# An antibody interface with a FeoA-like domain

The target is a ferrous iron transporter FeoA-like domain-containing protein from Bacillota.

Target sequence: MKTLEQLNIGDKMIVKNLSKESTVRRRLLDMGITPGVSLEVTGKAPFGDPIEILVRGYKLSLRKNEAESVMGE

Starting antibody Fv: VH: QVQLQQSGAELSKPGASVKMSCKASGYTFTNYIMHWIKQRPGQGLEWIGYIDVYNGDTEYNQNFKDKATLTADKSSSTAYMELSSLTSEDSAVYYCARLISYDSYWGQGTTLTVSS VL: DIQLTQSPSSLAVSAGDNVTMSCKSSQSLLEDIRGNLFFAWYQQKPGQSPKLLIYWASTRSSGVPDRFTGSGSGTDFTLTISRVQVEDLAIYYCHQSESGYTFGGGTKLEIK

The two are predicted to dock like this:
Amino acid sequence: MKTLEQLNIGDKMIVKNLSKESTVRRRLLDMGITPGVSLEVTGKAPFGDPIEILVRGYKLSLRKNEAESVMGE
Amino acid sequence: QVQLQQSGAELSKPGASVKMSCKASGYTFTNYIMHWIKQRPGQGLEWIGYIDVYNGDTEYNQNFKDKATLTADKSSSTAYMELSSLTSEDSAVYYCARLISYDSYWGQGTTLTVSS
Amino acid sequence: DIQLTQSPSSLAVSAGDNVTMSCKSSQSLLEDIRGNLFFAWYQQKPGQSPKLLIYWASTRSSGVPDRFTGSGSGTDFTLTISRVQVEDLAIYYCHQSESGYTFGGGTKLEIK
Repeated sequence: MKTLEQLNIGDKMIVKNLSKESTVRRRLLDMGITPGVSLEVTGKAPFGDPIEILVRGYKLSLRKNEAESVMGE
Repeated sequence: QVQLQQSGAELSKPGASVKMSCKASGYTFTNYIMHWIKQRPGQGLEWIGYIDVYNGDTEYNQNFKDKATLTADKSSSTAYMELSSLTSEDSAVYYCARLISYDSYWGQGTTLTVSS
Repeated sequence: DIQLTQSPSSLAVSAGDNVTMSCKSSQSLLEDIRGNLFFAWYQQKPGQSPKLLIYWASTRSSGVPDRFTGSGSGTDFTLTISRVQVEDLAIYYCHQSESGYTFGGGTKLEIK
């Protein structure tokens, strides 16, 4: 099981778990990053922050700490 | 096509409990969280809470944590809300909604009337 | 929790008018380098469920006419409807989902 932050551009993930930290978890859920969803990394800035993903047909940008809170396969 | 079909109108007495349902179709039920929203007549929308259908986790508006209980049944693609210790302040339309920041689908609402 | 205050509470205009309504947040809804601003406008027509109109403060939801414009940042947000039409009769709610989930009190738009 990997974190979203560990993925390379072009990699895909099915989300399994989110961090239990309430503020980060709530924000991820509202972005549509929920257990069971599929996502793809479409971009990464230098040093891996921010990270661009495609989820549910939408492009979103995550901070590195948010991407570290998303775990999946 | 996404549809959220809510259970019919409820008429209840003060002090009782009521459980209403929200049946989802047209999408993978476990891939989204389900929100519940209250709207009293002539008033605005008030968030009650959500349930993460995948794992059963819930979060509640503090005003509702002793009032509402959210559950879900994956096998029937149905979310439930139970309201306890009813008072006249609970008379409202209650919506289930599949909400994320860029997309929303709402049920048609369930009207609850609490009368003495 | 973040409080959202809408003004005016109601207004009545003629078809073809331009209208502006505002929503003020008790706390700044600032997004830094991510560019995501979790603020939305909902439209609720008489007898209907709410419908997402604007998300990320300024992006129109699918099928929403371009006469609807959302703008603002921080604590001050605006919905503008140009050339209002009879079908725009509704209550408009602002919504934030950055910290909790909060709706504003609504602005009722009536068409003379």

The site spans the target's helix around Arg25 to Met31, the following loop, and the region from Arg56 to Arg63. Numbering is sequential along each chain. All structures and binding outcomes here are computational estimates, and none has been measured. Each mutant is compared with the baseline, the best design so far.

## The light-chain edge and the target's central loop

Proline in place of light-chain Glu31 leaves computed binding about the same, so the baseline stays. Neither residue makes lasting contact with the target.

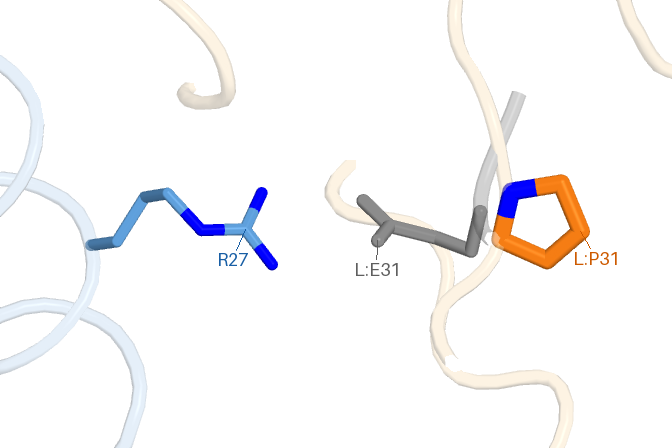
Proline (orange) in place of light-chain Glu31 (gray), with target Arg27 (blue). Here and below, any dashes link polar atoms that lie close in one sampled model; some don't hold up in repeat predictions, and the text doesn't count them.

Arginine in place of both heavy-chain Asn31 and Tyr54, with phenylalanine in place of heavy-chain Tyr102, is predicted to impair binding and is set aside. Position 31 loses its backbone hydrogen bond to target Arg56, while position 54 still meets target Pro35. Phenylalanine lacks the hydroxyl that bonds to the target's Met31 backbone, and packing against target Met31 and Leu60 also disappears. Any of these losses could contribute.

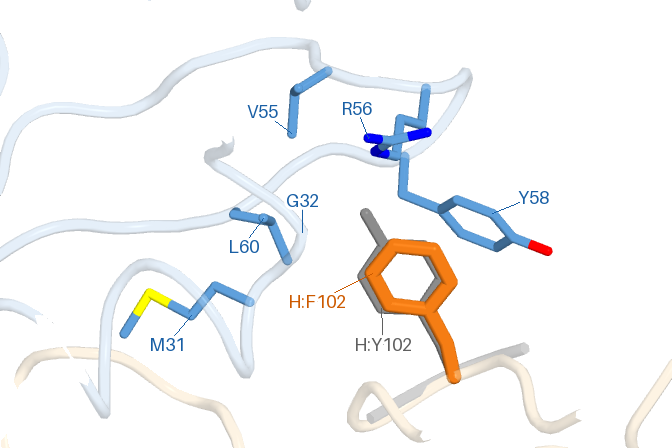
Phenylalanine in place of heavy-chain Tyr102, with target Met31, Arg56, Tyr58 and Leu60.

Leucine in place of heavy-chain Tyr54, glutamine in place of heavy-chain Ser101 and alanine in place of light-chain Ile33 give a better predicted binder, which becomes the baseline. Leucine keeps the contact with target Pro35. Glutamine preserves a backbone hydrogen bond to target Asp30, bonds to its side chain too, and rests against target Asp30 and Met31. Alanine retains target Pro50 and Arg63 as neighbours and adds Ser61. Glutamine's longer reach may help, but the mutations cannot be credited separately.

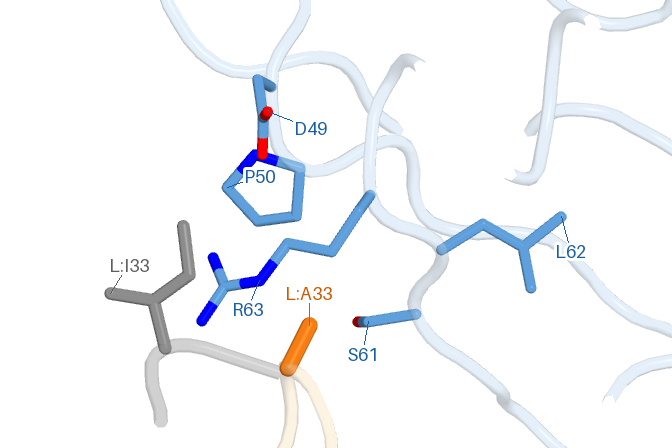
Alanine in place of light-chain Ile33, with target Pro50, Ser61 and Arg63.

With lysine in place of heavy-chain Asn55, predicted binding is essentially unchanged, and the baseline holds. Lysine lies more fully against target Pro35, but hydrogen bonds elsewhere to target Arg25 and Asp30 are lost, perhaps cancelling the gain.

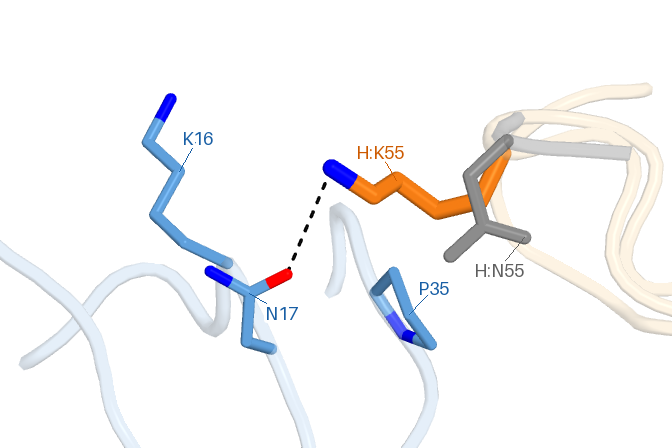
Lysine in place of heavy-chain Asn55, with target Lys16, Asn17 and Pro35.

## Around the target's helix

Serine in place of light-chain Asp32 is predicted to stabilize the complex and is carried forward. The aspartate, in CDR-L1, only grazes target Arg27, and serine has no persistent partner, so local contacts do not explain the result. The antibody shifts, with heavy-chain Asn31 trading its backbone hydrogen bonds for new contacts along target Thr34 and Pro35.

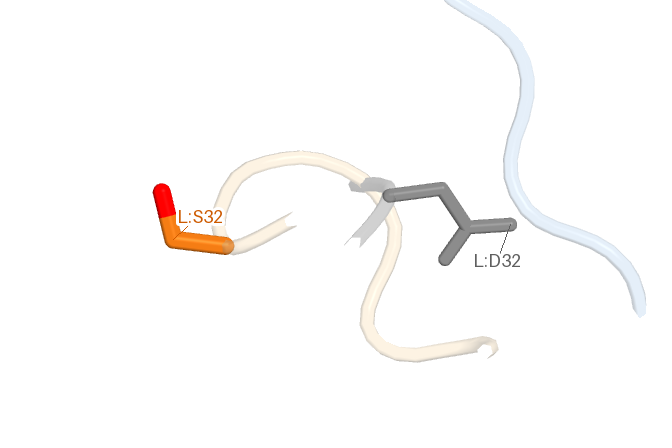
Serine in place of light-chain Asp32, with the old binder laid onto the new pose.

Computed binding goes down sharply for a mutant with glutamate in place of heavy-chain Leu99 and histidine in place of light-chain Arg34, and neither is kept. Glutamate brings a negative charge close to target Asp30, a likely source of repulsion. Histidine gives up arginine's hydrogen bonds to target Ser61 and replaces its salt bridge to target Glu66 with a hydrogen bond. The pose also moves, and either mutation could be responsible.

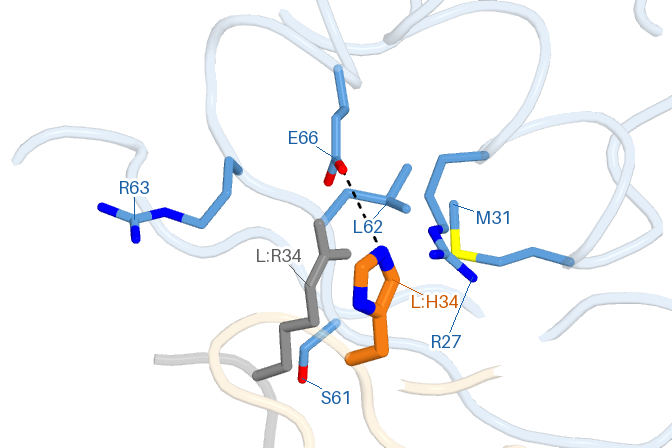
Histidine in place of light-chain Arg34, with target Met31, Ser61, Leu62 and Glu66.

Tryptophan in place of heavy-chain Tyr102, methionine in place of light-chain Ala33 and leucine in place of light-chain Tyr101 make a poorer predicted binder, so the baseline stands. Tryptophan covers more surface but loses the bond to the target's Met31 backbone. Methionine touches target Asp49 and Pro50 instead of Arg63, and leucine drops a hydrogen bond to target Asp30. Extra bulk may not repay the loss of well-placed hydroxyls.

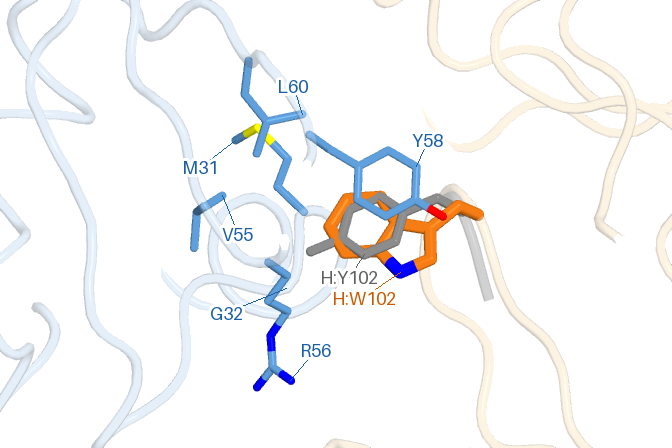
Tryptophan in place of heavy-chain Tyr102, with target Met31, Gly32, Arg56, Tyr58 and Leu60.

Arginine in place of heavy-chain Asp52 is predicted to destabilize the complex greatly and is discarded. This CDR-H2 aspartate forms a salt bridge with target Arg25. Arginine reaches target Leu29 but puts a positive charge beside Arg25, probably turning attraction into repulsion.

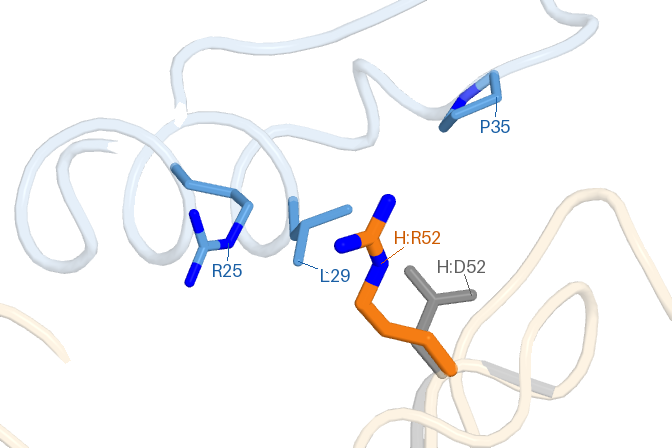
Arginine in place of heavy-chain Asp52, with target Arg25, Leu29 and Pro35 and the old binder laid onto the new pose.

## The flanking antibody loops

Glutamate in place of light-chain Leu30 makes little difference to computed binding and is not adopted. Neither side chain engages the target consistently.

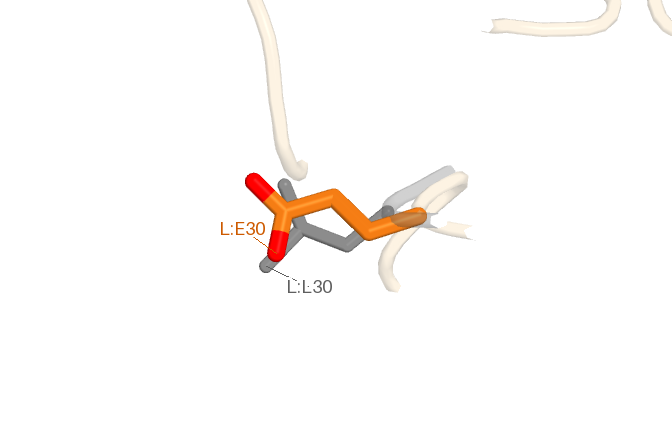
Glutamate in place of light-chain Leu30, with no target residue near enough to draw.

The mutant with serine in place of heavy-chain Tyr32 is expected to be a weaker binder, so tyrosine stays. From CDR-H1, tyrosine lies against target Thr34 and hydrogen-bonds to target Arg56. Serine does neither, presumably because it is too short.

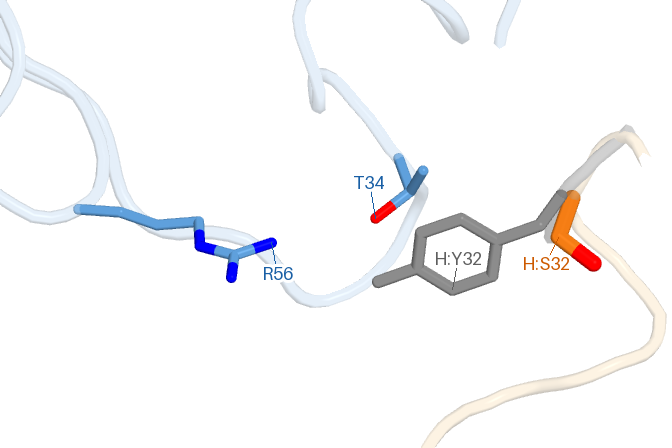
Serine in place of heavy-chain Tyr32, with target Thr34 and Arg56.

With isoleucine in place of heavy-chain Asp52 and aspartate in place of light-chain Arg34, computed binding goes up, and both join the baseline. As the pose shifts, isoleucine exchanges the salt bridge for hydrophobic contact with target Leu29 and Pro35. Aspartate settles against target Leu60 and hydrogen-bonds to the backbone and side chain of target Ser61. The bridge to target Glu66 is gone, but so is the like-charge approach to target Arg27. Whichever mutation contributes more, these salt bridges appear replaceable.

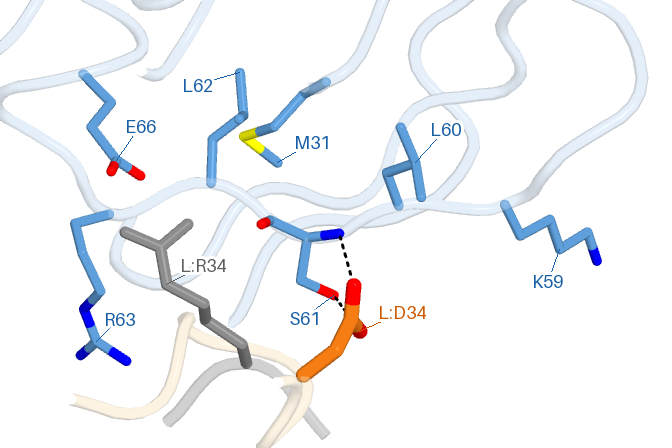
Aspartate in place of light-chain Arg34, with target Leu60, Ser61, Arg63 and Glu66.

## The target's strand around Ser61

Arginine in place of heavy-chain Tyr102, together with asparagine in place of light-chain Asp34, is predicted to impair binding, and the baseline remains. Asparagine reproduces aspartate's contacts. Arginine keeps target Tyr58 as a neighbour but loses both packing and hydrogen bonding with target Met31. That points toward the missing tyrosine, although removing aspartate's charge could also matter.

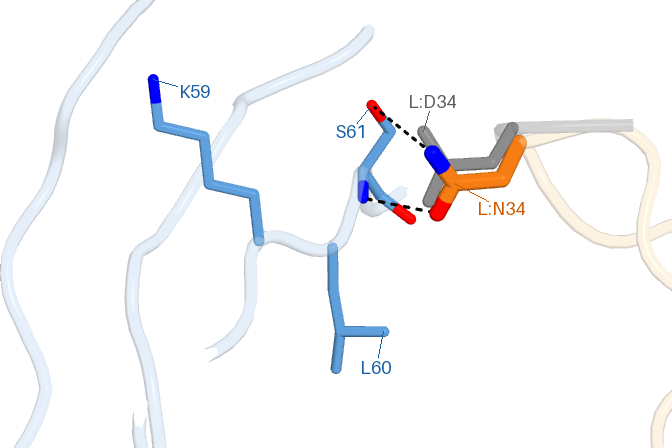
Asparagine in place of light-chain Asp34, with target Lys59, Leu60 and Ser61.

Aspartate in place of light-chain Ala33 yields a poorer predicted binder and is dropped. It gains a salt bridge to target Arg63 and contact with target Pro50, but no longer touches target Leu62. Heavy-chain Gln101 also loses contact with target Met31. Stripping water from the carboxylate may cost more than the bridge returns.

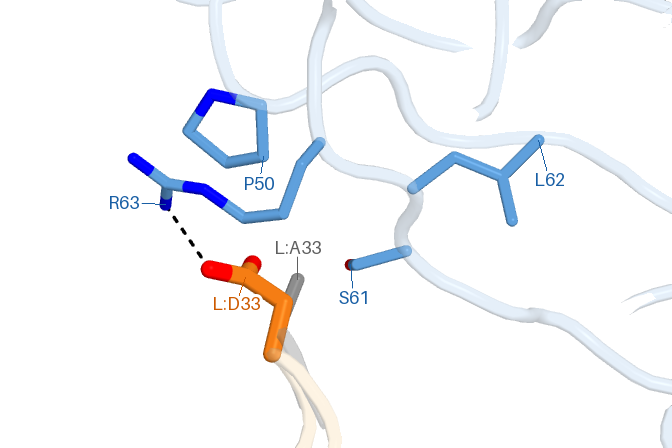
Aspartate in place of light-chain Ala33, with target Pro50, Ser61, Leu62 and Arg63.

## CDR-H1 and CDR-L3

Glutamate in place of heavy-chain Asn31 and glycine in place of light-chain Ser99 leave predicted binding roughly level, and neither is retained. Position 31 still bonds to target Thr34 and Arg56 through its backbone, while position 99 only brushes target Arg26 in either form.

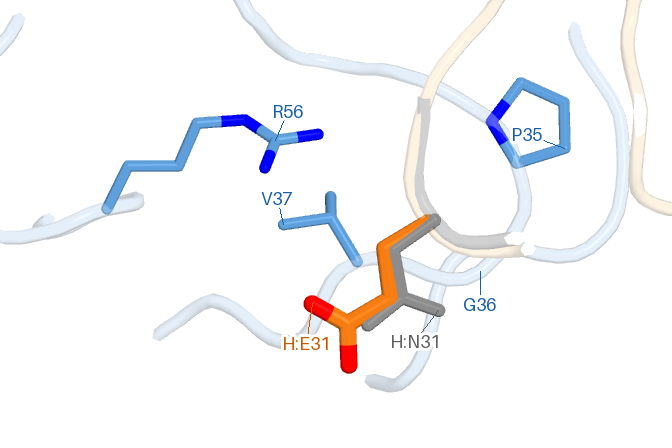
Glutamate in place of heavy-chain Asn31, with target Pro35, Gly36, Val37 and Arg56.

Glycine in place of heavy-chain Asn31, with aspartate in place of light-chain Glu98, has no clear effect on computed binding, so the baseline is unchanged. Glycine loses contact with target Gly36 but keeps the backbone bonds, which need no side chain. Aspartate forms a salt bridge to target Arg27, which glutamate hardly reaches, without evident net benefit.

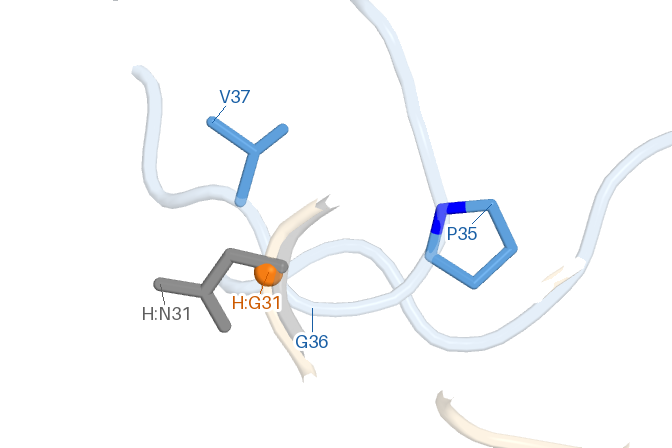
Glycine in place of heavy-chain Asn31, with target Pro35, Gly36 and Val37.

## The whole interface

The best design carries heavy-chain Ile52, Leu54 and Gln101 with light-chain Ser32, Ala33 and Asp34. It is expected to be a far stronger binder than the starting antibody, and its interface is modelled with confidence.

Final sequence: VH: QVQLQQSGAELSKPGASVKMSCKASGYTFTNYIMHWIKQRPGQGLEWIGYIIVLNGDTEYNQNFKDKATLTADKSSSTAYMELSSLTSEDSAVYYCARLIQYDSYWGQGTTLTVSS VL: DIQLTQSPSSLAVSAGDNVTMSCKSSQSLLESADGNLFFAWYQQKPGQSPKLLIYWASTRSSGVPDRFTGSGSGTDFTLTISRVQVEDLAIYYCHQSESGYTFGGGTKLEIK

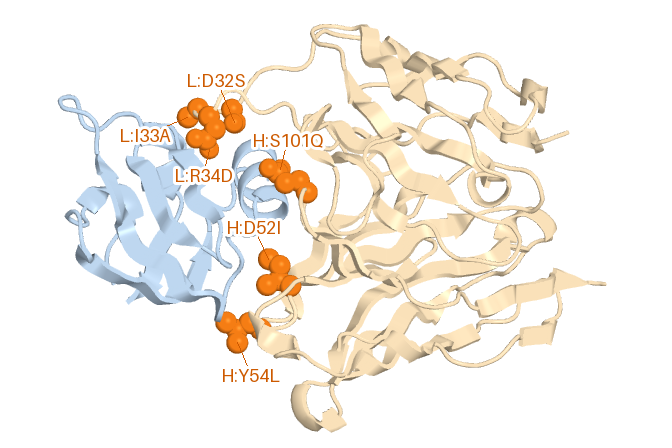
The final complex, with the target pale blue, the binder pale orange and side chains that differ from the start as orange spheres.

The predictions favor a binder that surrounds target Asp30 and Met31 with neutral hydrogen-bonding groups, here heavy-chain Gln101 and Tyr102 and light-chain Ser97, and that reaches target Arg56 with heavy-chain Tyr32. They also favor aliphatic residues at heavy-chain 52 and 54 over the target's Leu29 and Pro35 patch. In the light chain, they prefer serine at 32, a small uncharged residue at 33, and aspartate at 34 facing target Ser61. Several of these preferences rest on combined mutations. Heavy-chain 31 appears more tolerant, probably because it works through its backbone.

The same predictions argue against positive charge at heavy-chain 52, aspartate at light-chain 33 and shrinking heavy-chain Tyr32 to serine. Less directly, they discourage placing negative charge beside target Asp30 or replacing heavy-chain Tyr102.